Client: The target is the molybdopterin synthase sulfur carrier subunit from an Actinomycetes bacterium: MQQVQVHLFAGARATSSDVIEVSPGTLTSVLEQCIAKYPSLSQAIPQCAYLVNGLTCGDMEQEISAGSRVDVLPRFAGGA

The starting antibody Fv, numbered sequentially along each heavy (HC) and light (LC) chain, is: VH: EVQLQQSGTVLARPGASVKMSCEASGYNFAHHIIHWLKKRPGQGLEWIGTIYPYDDDTSYNQRFKGKAKLTAVTSTSTAYMELSSLTNEDSAVYYCTRRRFTAQGLLGFAYWGQGTTLTVSS VL: DIQMTQTTSSLSASLGDRVTISCRASQDINNNLTWYQQKPDGTVKLLIYYASNLQSGVPSRFSGSGSGTDYSLTISNLEQEDVANYFCQQHEDYPLTFGGGTKLEIK

Folding the sequences together gives this model.
Amino acid sequence: MQQVQVHLFAGARATSSDVIEVSPGTLTSVLEQCIAKYPSLSQAIPQCAYLVNGLTCGDMEQEISAGSRVDVLPRFAGGA
Amino acid sequence: EVQLQQSGTVLARPGASVKMSCEASGYNFAHHIIHWLKKRPGQGLEWIGTIYPYDDDTSYNQRFKGKAKLTAVTSTSTAYMELSSLTNEDSAVYYCTRRRFTAQGLLGFAYWGQGTTLTVSS
Amino acid sequence: DIQMTQTTSSLSASLGDRVTISCRASQDINNNLTWYQQKPDGTVKLLIYYASNLQSGVPSRFSGSGSGTDYSLTISNLEQEDVANYFCQQHEDYPLTFGGGTKLEIK
């Protein structure tokens, strides 16, 4: 079954994985699934920005289709 | 508008099982995780667990494993919780909720059902 | 489990007052704290997220503060509509846990 791949930057990384596979849904539900698998991400996620298929996404209710890539990045990447 | 409509008050005997419902409207039910909470008088809310209706994936607070069973039916946009082996300790108001995140941080439980009251008595 | 404590279970105040409701966590929760209002009719409203951010549509007389283990909700210029139960919730770690609540009444 196709899933969503969530790629974590080094500072948001769970101890055992750089990539988390979750089911499609809204960006909110994609992030909730990641936190369910790696609870320590609850500490990092509020400080992050998101790319959906390479495009900045600020709409947490955006639908994320199967086969999509989500990148979780520092909110101020490159020295905000 | 997002609405979560819960089933009505339940009276039950110790040892029985009950199943209560949470019918969602105003959003894509399959694509949002539903949380269940328990409220007893004089105590804070307790988190029971979650269900993701898209794939039926569930997660449970250790305290409720074996007590609560969460299911969902996407064709009717309804989540269910079954409580088994009831005791007086299960008498409570039960809520279904949905979280919302913001780009500035976690928002928490933004959408709440009205609650289902369960009374367990001999 | 992270225990959330609201030592004041009820609070009486006058219209126009400034009140502060406290919430303490058993360990550092890194501002992963949400405040809720439950009105007497049972409806629940999210007030403050990430310890200090005001939810859209919530009056500016509500504010949140704190860090680490100690957090507060402040209501300035108290109004009759503020009669409610106020409770905190942490989302730092699972299981998610809640404070016991503080009921606010107008005398």

Consultant: All structures and binding effects here are computed predictions, not measurements.

Client: Describe the change in predicted affinity resulting from HC Y52M/A103I.

Consultant: Predicted affinity falls. In CDR-H2, Y52 lies against target S23, S29 and Q33 and hydrogen-bonds to S29 and the P24 backbone. Methionine still touches S23 and Q33 but makes neither bond. In CDR-H3, I103 keeps alanine's backbone bond to target R75 and adds contact with M60, apparently too little to compensate.

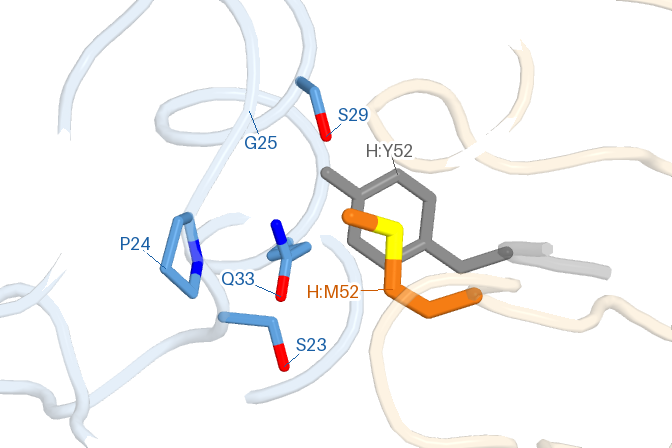
HC Y52M near target S23, P24, S29 and Q33, with the old side chain gray, the new one orange and the target blue. In every panel, a dashed line is a polar contact in that particular model; the text goes by what most predictions agree on, which may be fewer bonds.

Client: If we make HC F101R/LC Y94H, do we lose affinity?

Consultant: No, predicted affinity is about level, so the parent sequence stands. HC F101 nestles among target T28, L31, E32, I35 and M60; arginine retains only T28 and M60. In CDR-L3, H94 trades tyrosine's contact with target I35 for P39 and a bond to the A36 backbone. The antibody shifts, and gains may offset losses.

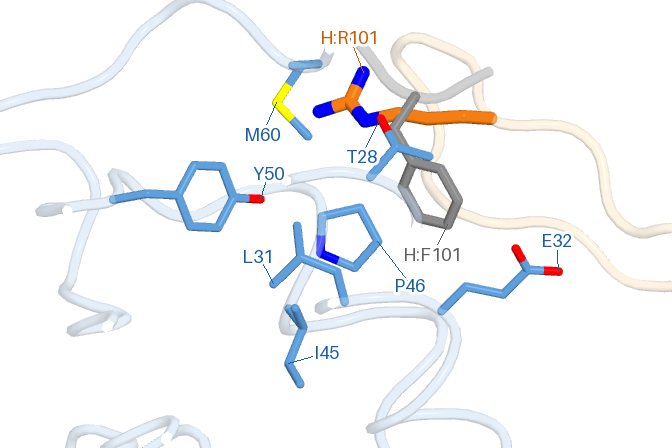
HC F101R with target T28, L31, E32 and M60.

Client: Does HC Y52F/LC E92H sacrifice binding strength?

Consultant: Yes, predicted strength drops. Without the hydroxyl, HC F52 loses both hydrogen bonds and touches only target Q33. LC H92 preserves glutamate's bond to target Q43 but not its backbone bond to S42. Either loss could contribute.

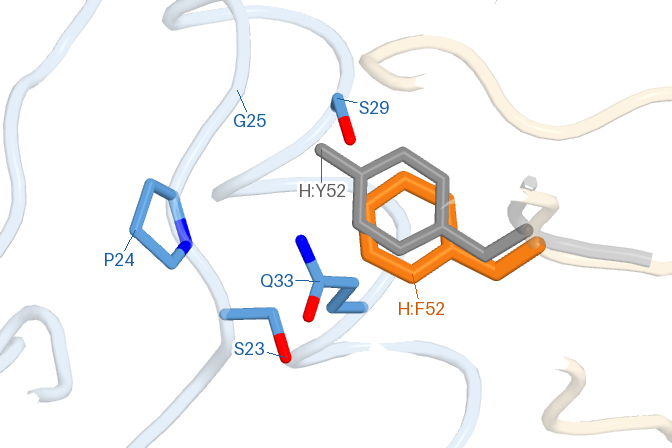
HC Y52F beside target S23, P24, S29 and Q33.

Client: Would you keep the HC Y52R/R99P variant or drop it?

Consultant: Drop it; predicted binding suffers badly. R52 reaches the target's E21 backbone and stays against S23, but gives up tyrosine's bonds. Proline in CDR-H3 removes the salt bridge from R99 to target E32, and the pose changes. Losing both polar anchors probably explains the large drop.

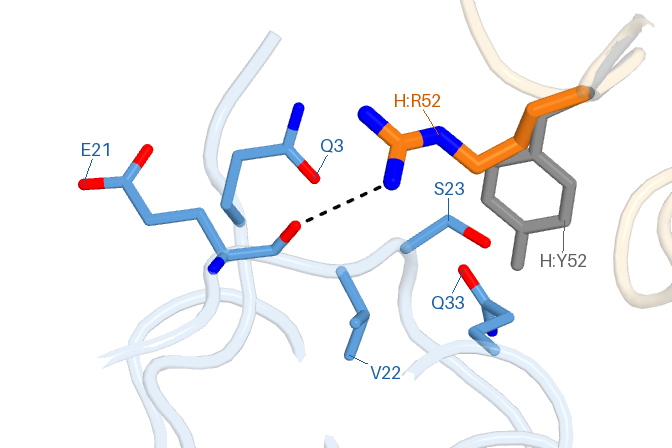
HC Y52R near target E21, S23 and Q33, with the old binder overlaid on the new pose.

Client: Describe the change in predicted affinity resulting from HC A103G/Q104P.

Consultant: Predicted affinity rises, and this becomes the parent sequence. G103 loses alanine's backbone bond to target R75, while P104, like the glutamine before it, only grazes the target. The contacts don't explain the gain. Flexible glycine beside rigid proline may favor a useful CDR-H3 shape.

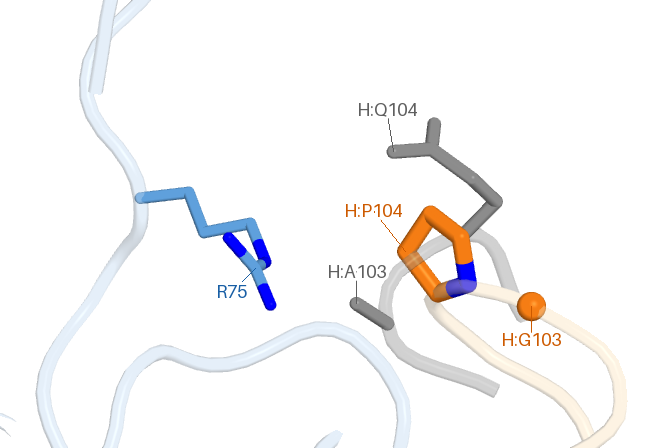
HC A103G/Q104P near target R75, with the old binder overlaid on the new pose.

Client: If we make HC I33V/D55G, do we lose affinity?

Consultant: Yes, predicted affinity falls sharply. In CDR-H1, I33 rests against target E32 and Q33; valine exchanges Q33 for A36 and gains a backbone bond to E32. Glycine removes the CDR-H2 hydrogen bond from D55 to target S23, and the antibody repositions. That lost bond is a plausible cause, though the mutations aren't separated.

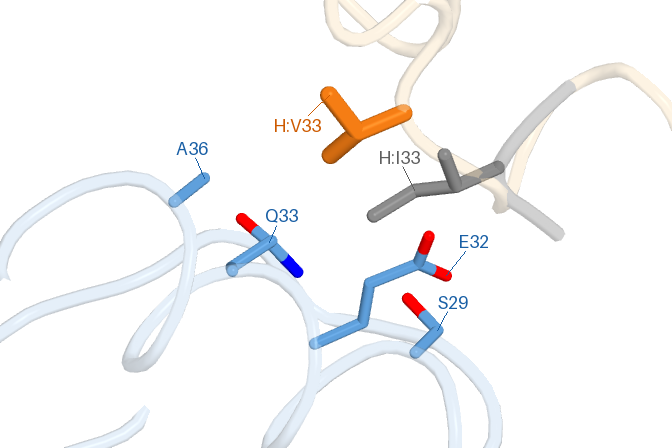
HC I33V with target S29, E32, Q33 and A36.

Client: Does HC Y52F/F101N sacrifice binding strength?

Consultant: Yes, predicted strength collapses. The complex is too uncertain for new contacts to be described. Chemically, the pair removes the hydroxyl that bonds to target P24 and S29, along with the ring lying against T28, L31, P46 and M60. Weakening both patches may be too much.

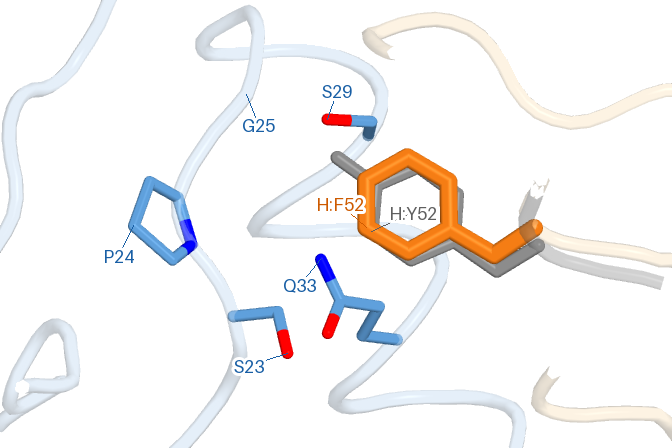
HC Y52F with target S23, P24, S29 and Q33.

Client: Would you keep the HC H32R/R99S variant or drop it?

Consultant: Drop it; predicted binding weakens. In CDR-H1, H32 touches target T26 and bonds to E61. Arginine instead forms a salt bridge with target E32, while S99 reduces the existing bridge there to a hydrogen bond. The pose shifts, and HC H31 loses its bonds to target S29 and E63. Merely relocating the positive charge seems not to cover those losses.

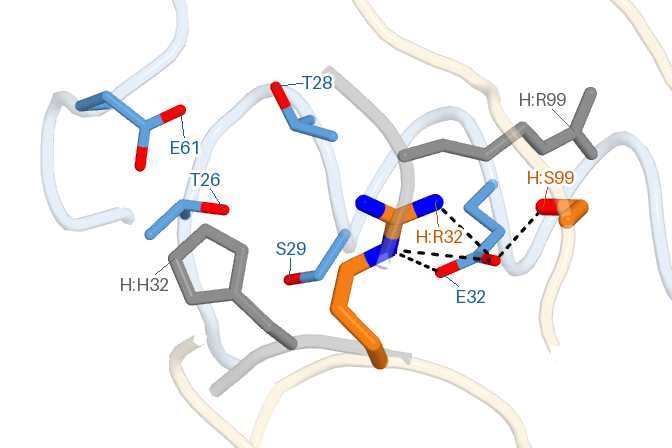
HC H32R/R99S with target T26, E32 and E61.

Client: Describe the change in predicted affinity resulting from HC I33L/LC Y94N.

Consultant: Predicted affinity rises, giving a new parent sequence. HC L33 keeps isoleucine's contacts with target E32 and Q33 and adds a backbone bond to E32. LC N94 gives up tyrosine's contacts with target I35 and S42, keeps P39 and bonds to the A36 backbone. The antibody resettles, bringing HC L107 against target S42 and LC N32 against S40. The pair may fit this helical surface better, though neither earns the credit alone.

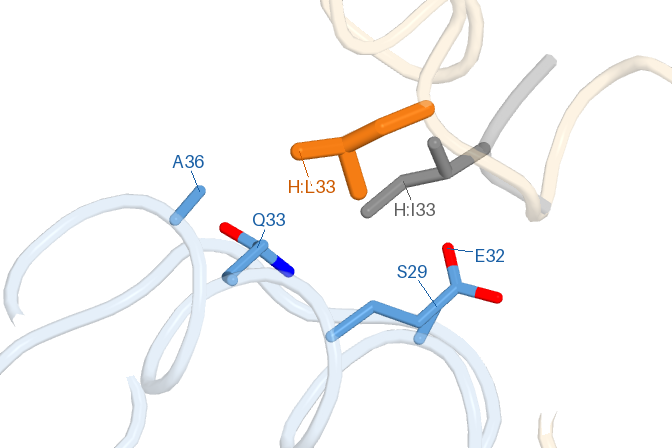
HC I33L with target S29, E32, Q33 and A36.

Client: If we make HC Y52S/L107E, do we lose affinity?

Consultant: Yes, predicted affinity falls steeply. Serine has a hydroxyl but seems too short to use it as tyrosine does, and only brushes target S29. In CDR-H3, L107 lies against target S42 and P46, whereas charged glutamate hardly reaches S42. Both positions lose their close fit.

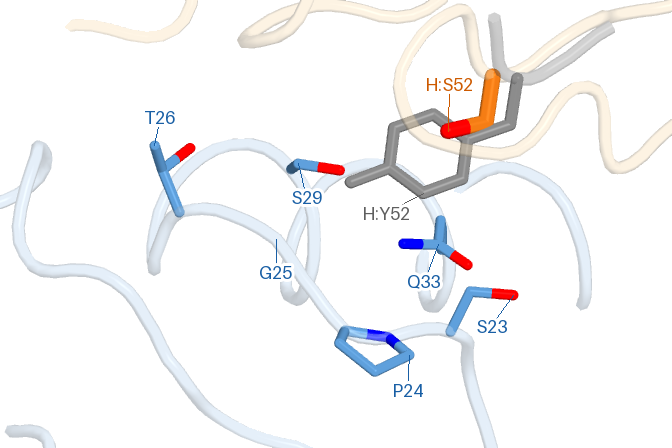
HC Y52S near target S23, P24, S29 and Q33.

Client: Does HC Y52T/LC E92T sacrifice binding strength?

Consultant: Yes, a great deal of predicted strength goes. HC T52 touches only target Q33 and makes neither of tyrosine's bonds. LC position 92 is marginal before and after, skimming target P39 and S40, so the missing tyrosine is the likelier cause.

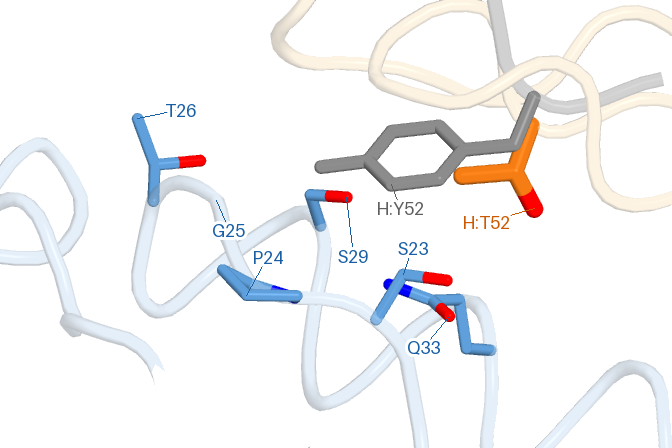
HC Y52T near target S23, P24, S29 and Q33.

Client: Would you keep the HC D57N/LC Y50T variant or drop it?

Consultant: Either way; predicted binding hardly moves, and the parent sequence stays. In CDR-H2, D57 has no lasting target contact, and asparagine only grazes target S23. In CDR-L2, threonine touches target Q43 as tyrosine does, suggesting that the ring is dispensable there.

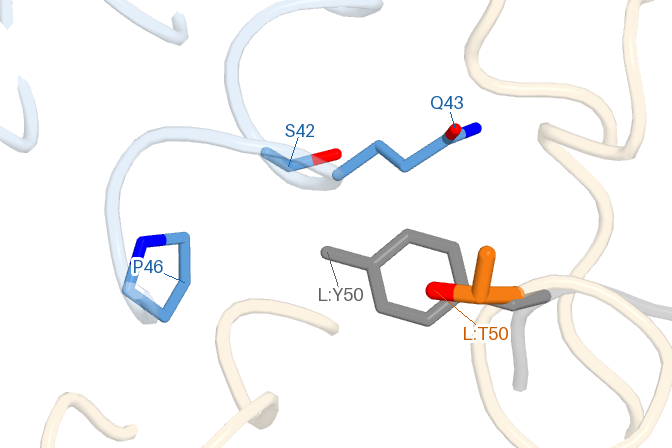
LC Y50T with target S42, Q43 and P46.

Client: Describe the change in predicted affinity resulting from LC N32Q/H91Y.

Consultant: Predicted affinity falls. The longer Q32 in CDR-L1 loses asparagine's contact with target S40. In CDR-L3, H91 bonds to target S42 and pairs backbone to backbone with S40; tyrosine makes only a backbone bond to S42. The pose moves, and HC L33 loses its bond to target E32. The larger side chains may crowd this loop-to-target fit.

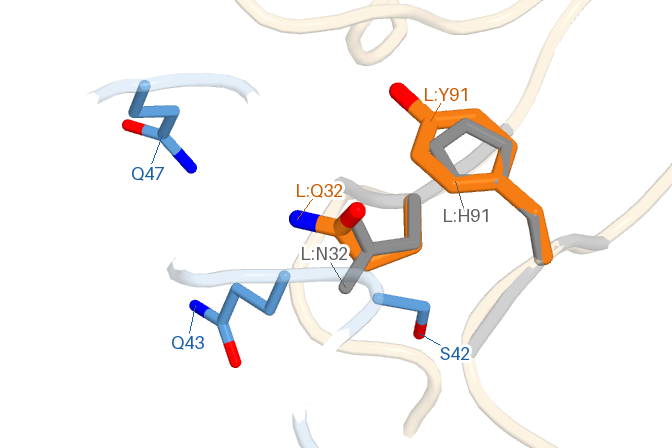
LC N32Q/H91Y near target S42, Q43 and Q47, with the old binder overlaid on the new pose.

Client: If we make HC H31F/H32R, do we lose affinity?

Consultant: No, we gain predicted affinity, and this becomes the parent sequence. F31 covers target G25 and T26 as histidine does, but with a less polar ring. R32 turns histidine's hydrogen bond with target E32 into a salt bridge and adds contact with T28. Unlike the earlier H32R round, this one retains HC R99 and starts from a different pose. The charge pairing plausibly helps, but F31 may contribute too.

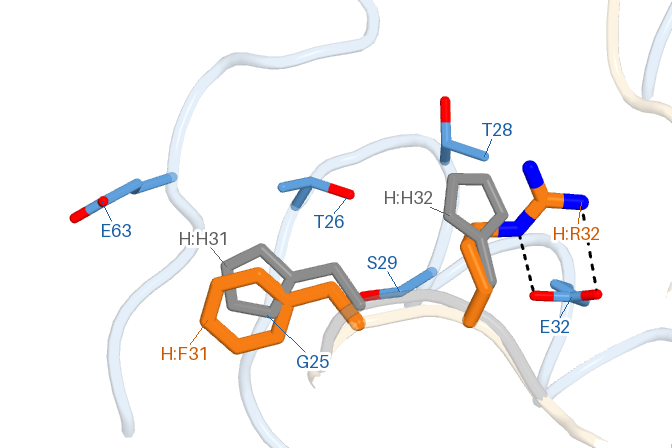
HC H31F/H32R with target G25, T26, T28 and E32.

Client: Does HC L33R/L106M sacrifice binding strength?

Consultant: Yes, predicted strength drops heavily. R33 keeps the backbone bond to target E32 but trades Q33 for A36 and forms no salt bridge. In CDR-H3, L106 sits against target E32 and I35, whereas methionine finds no stable contact. The antibody shifts, probably because this snug fit against the helix is disturbed.

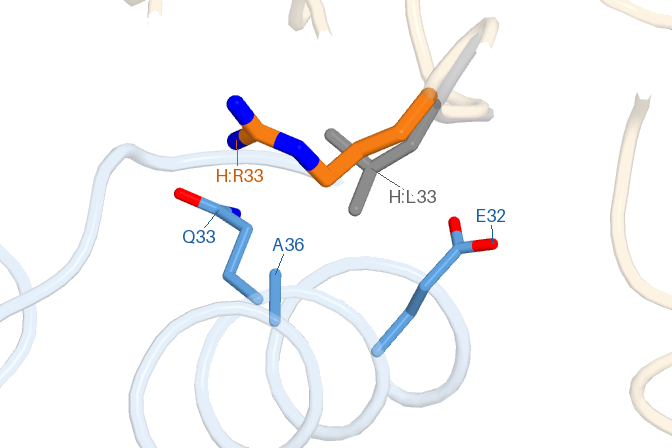
HC L33R with target E32, Q33 and A36.

Client: Which design comes out best?

Consultant: The one carrying HC H31F/H32R/I33L/A103G/Q104P and LC Y94N. It has a confidently modelled interface and far better predicted binding than the start: VH: EVQLQQSGTVLARPGASVKMSCEASGYNFAFRLIHWLKKRPGQGLEWIGTIYPYDDDTSYNQRFKGKAKLTAVTSTSTAYMELSSLTNEDSAVYYCTRRRFTGPGLLGFAYWGQGTTLTVSS VL: DIQMTQTTSSLSASLGDRVTISCRASQDINNNLTWYQQKPDGTVKLLIYYASNLQSGVPSRFSGSGSGTDYSLTISNLEQEDVANYFCQQHEDNPLTFGGGTKLEIK

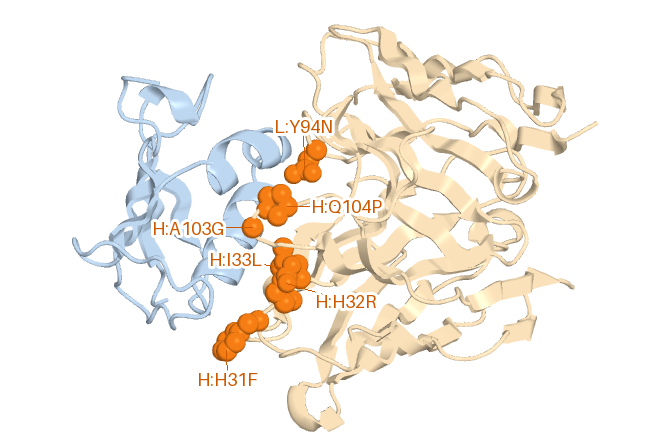
The final complex, with the target pale blue, the binder pale orange and side chains that differ from the start as orange spheres.

Client: What does this target want from a binder?

Consultant: The predictions most consistently favor tyrosine at HC 52, whose ring and hydroxyl together reach target S23, P24, S29 and Q33, with HC D55 bonding to S23 alongside. Every variant replacing that tyrosine fares worse, although each carries another mutation.

Around target E32, they favor a positive partner at HC R32, with R99 retained, and leucines at HC 33 and 106 against the helix. HC F31 covers target G25 and T26, while HC F101 meets T28, L31 and M60, though arginine is tolerated there in one pairing. Glycine and proline are favored together at HC 103 and 104.

On the light chain, they favor modest polar residues: N94 bonding to the target's A36 and K37 backbone, and N32 and H91 meeting S40, with H91 also bonding to S42. HC 57 and LC 50 appear more permissive.

The predictions argue against stripping the CDR-H2 hydrogen bonds, enlarging LC 32 and 91 together, or introducing charge in place of the leucines at HC 33 and 107, bearing in mind that all this evidence comes from paired mutations.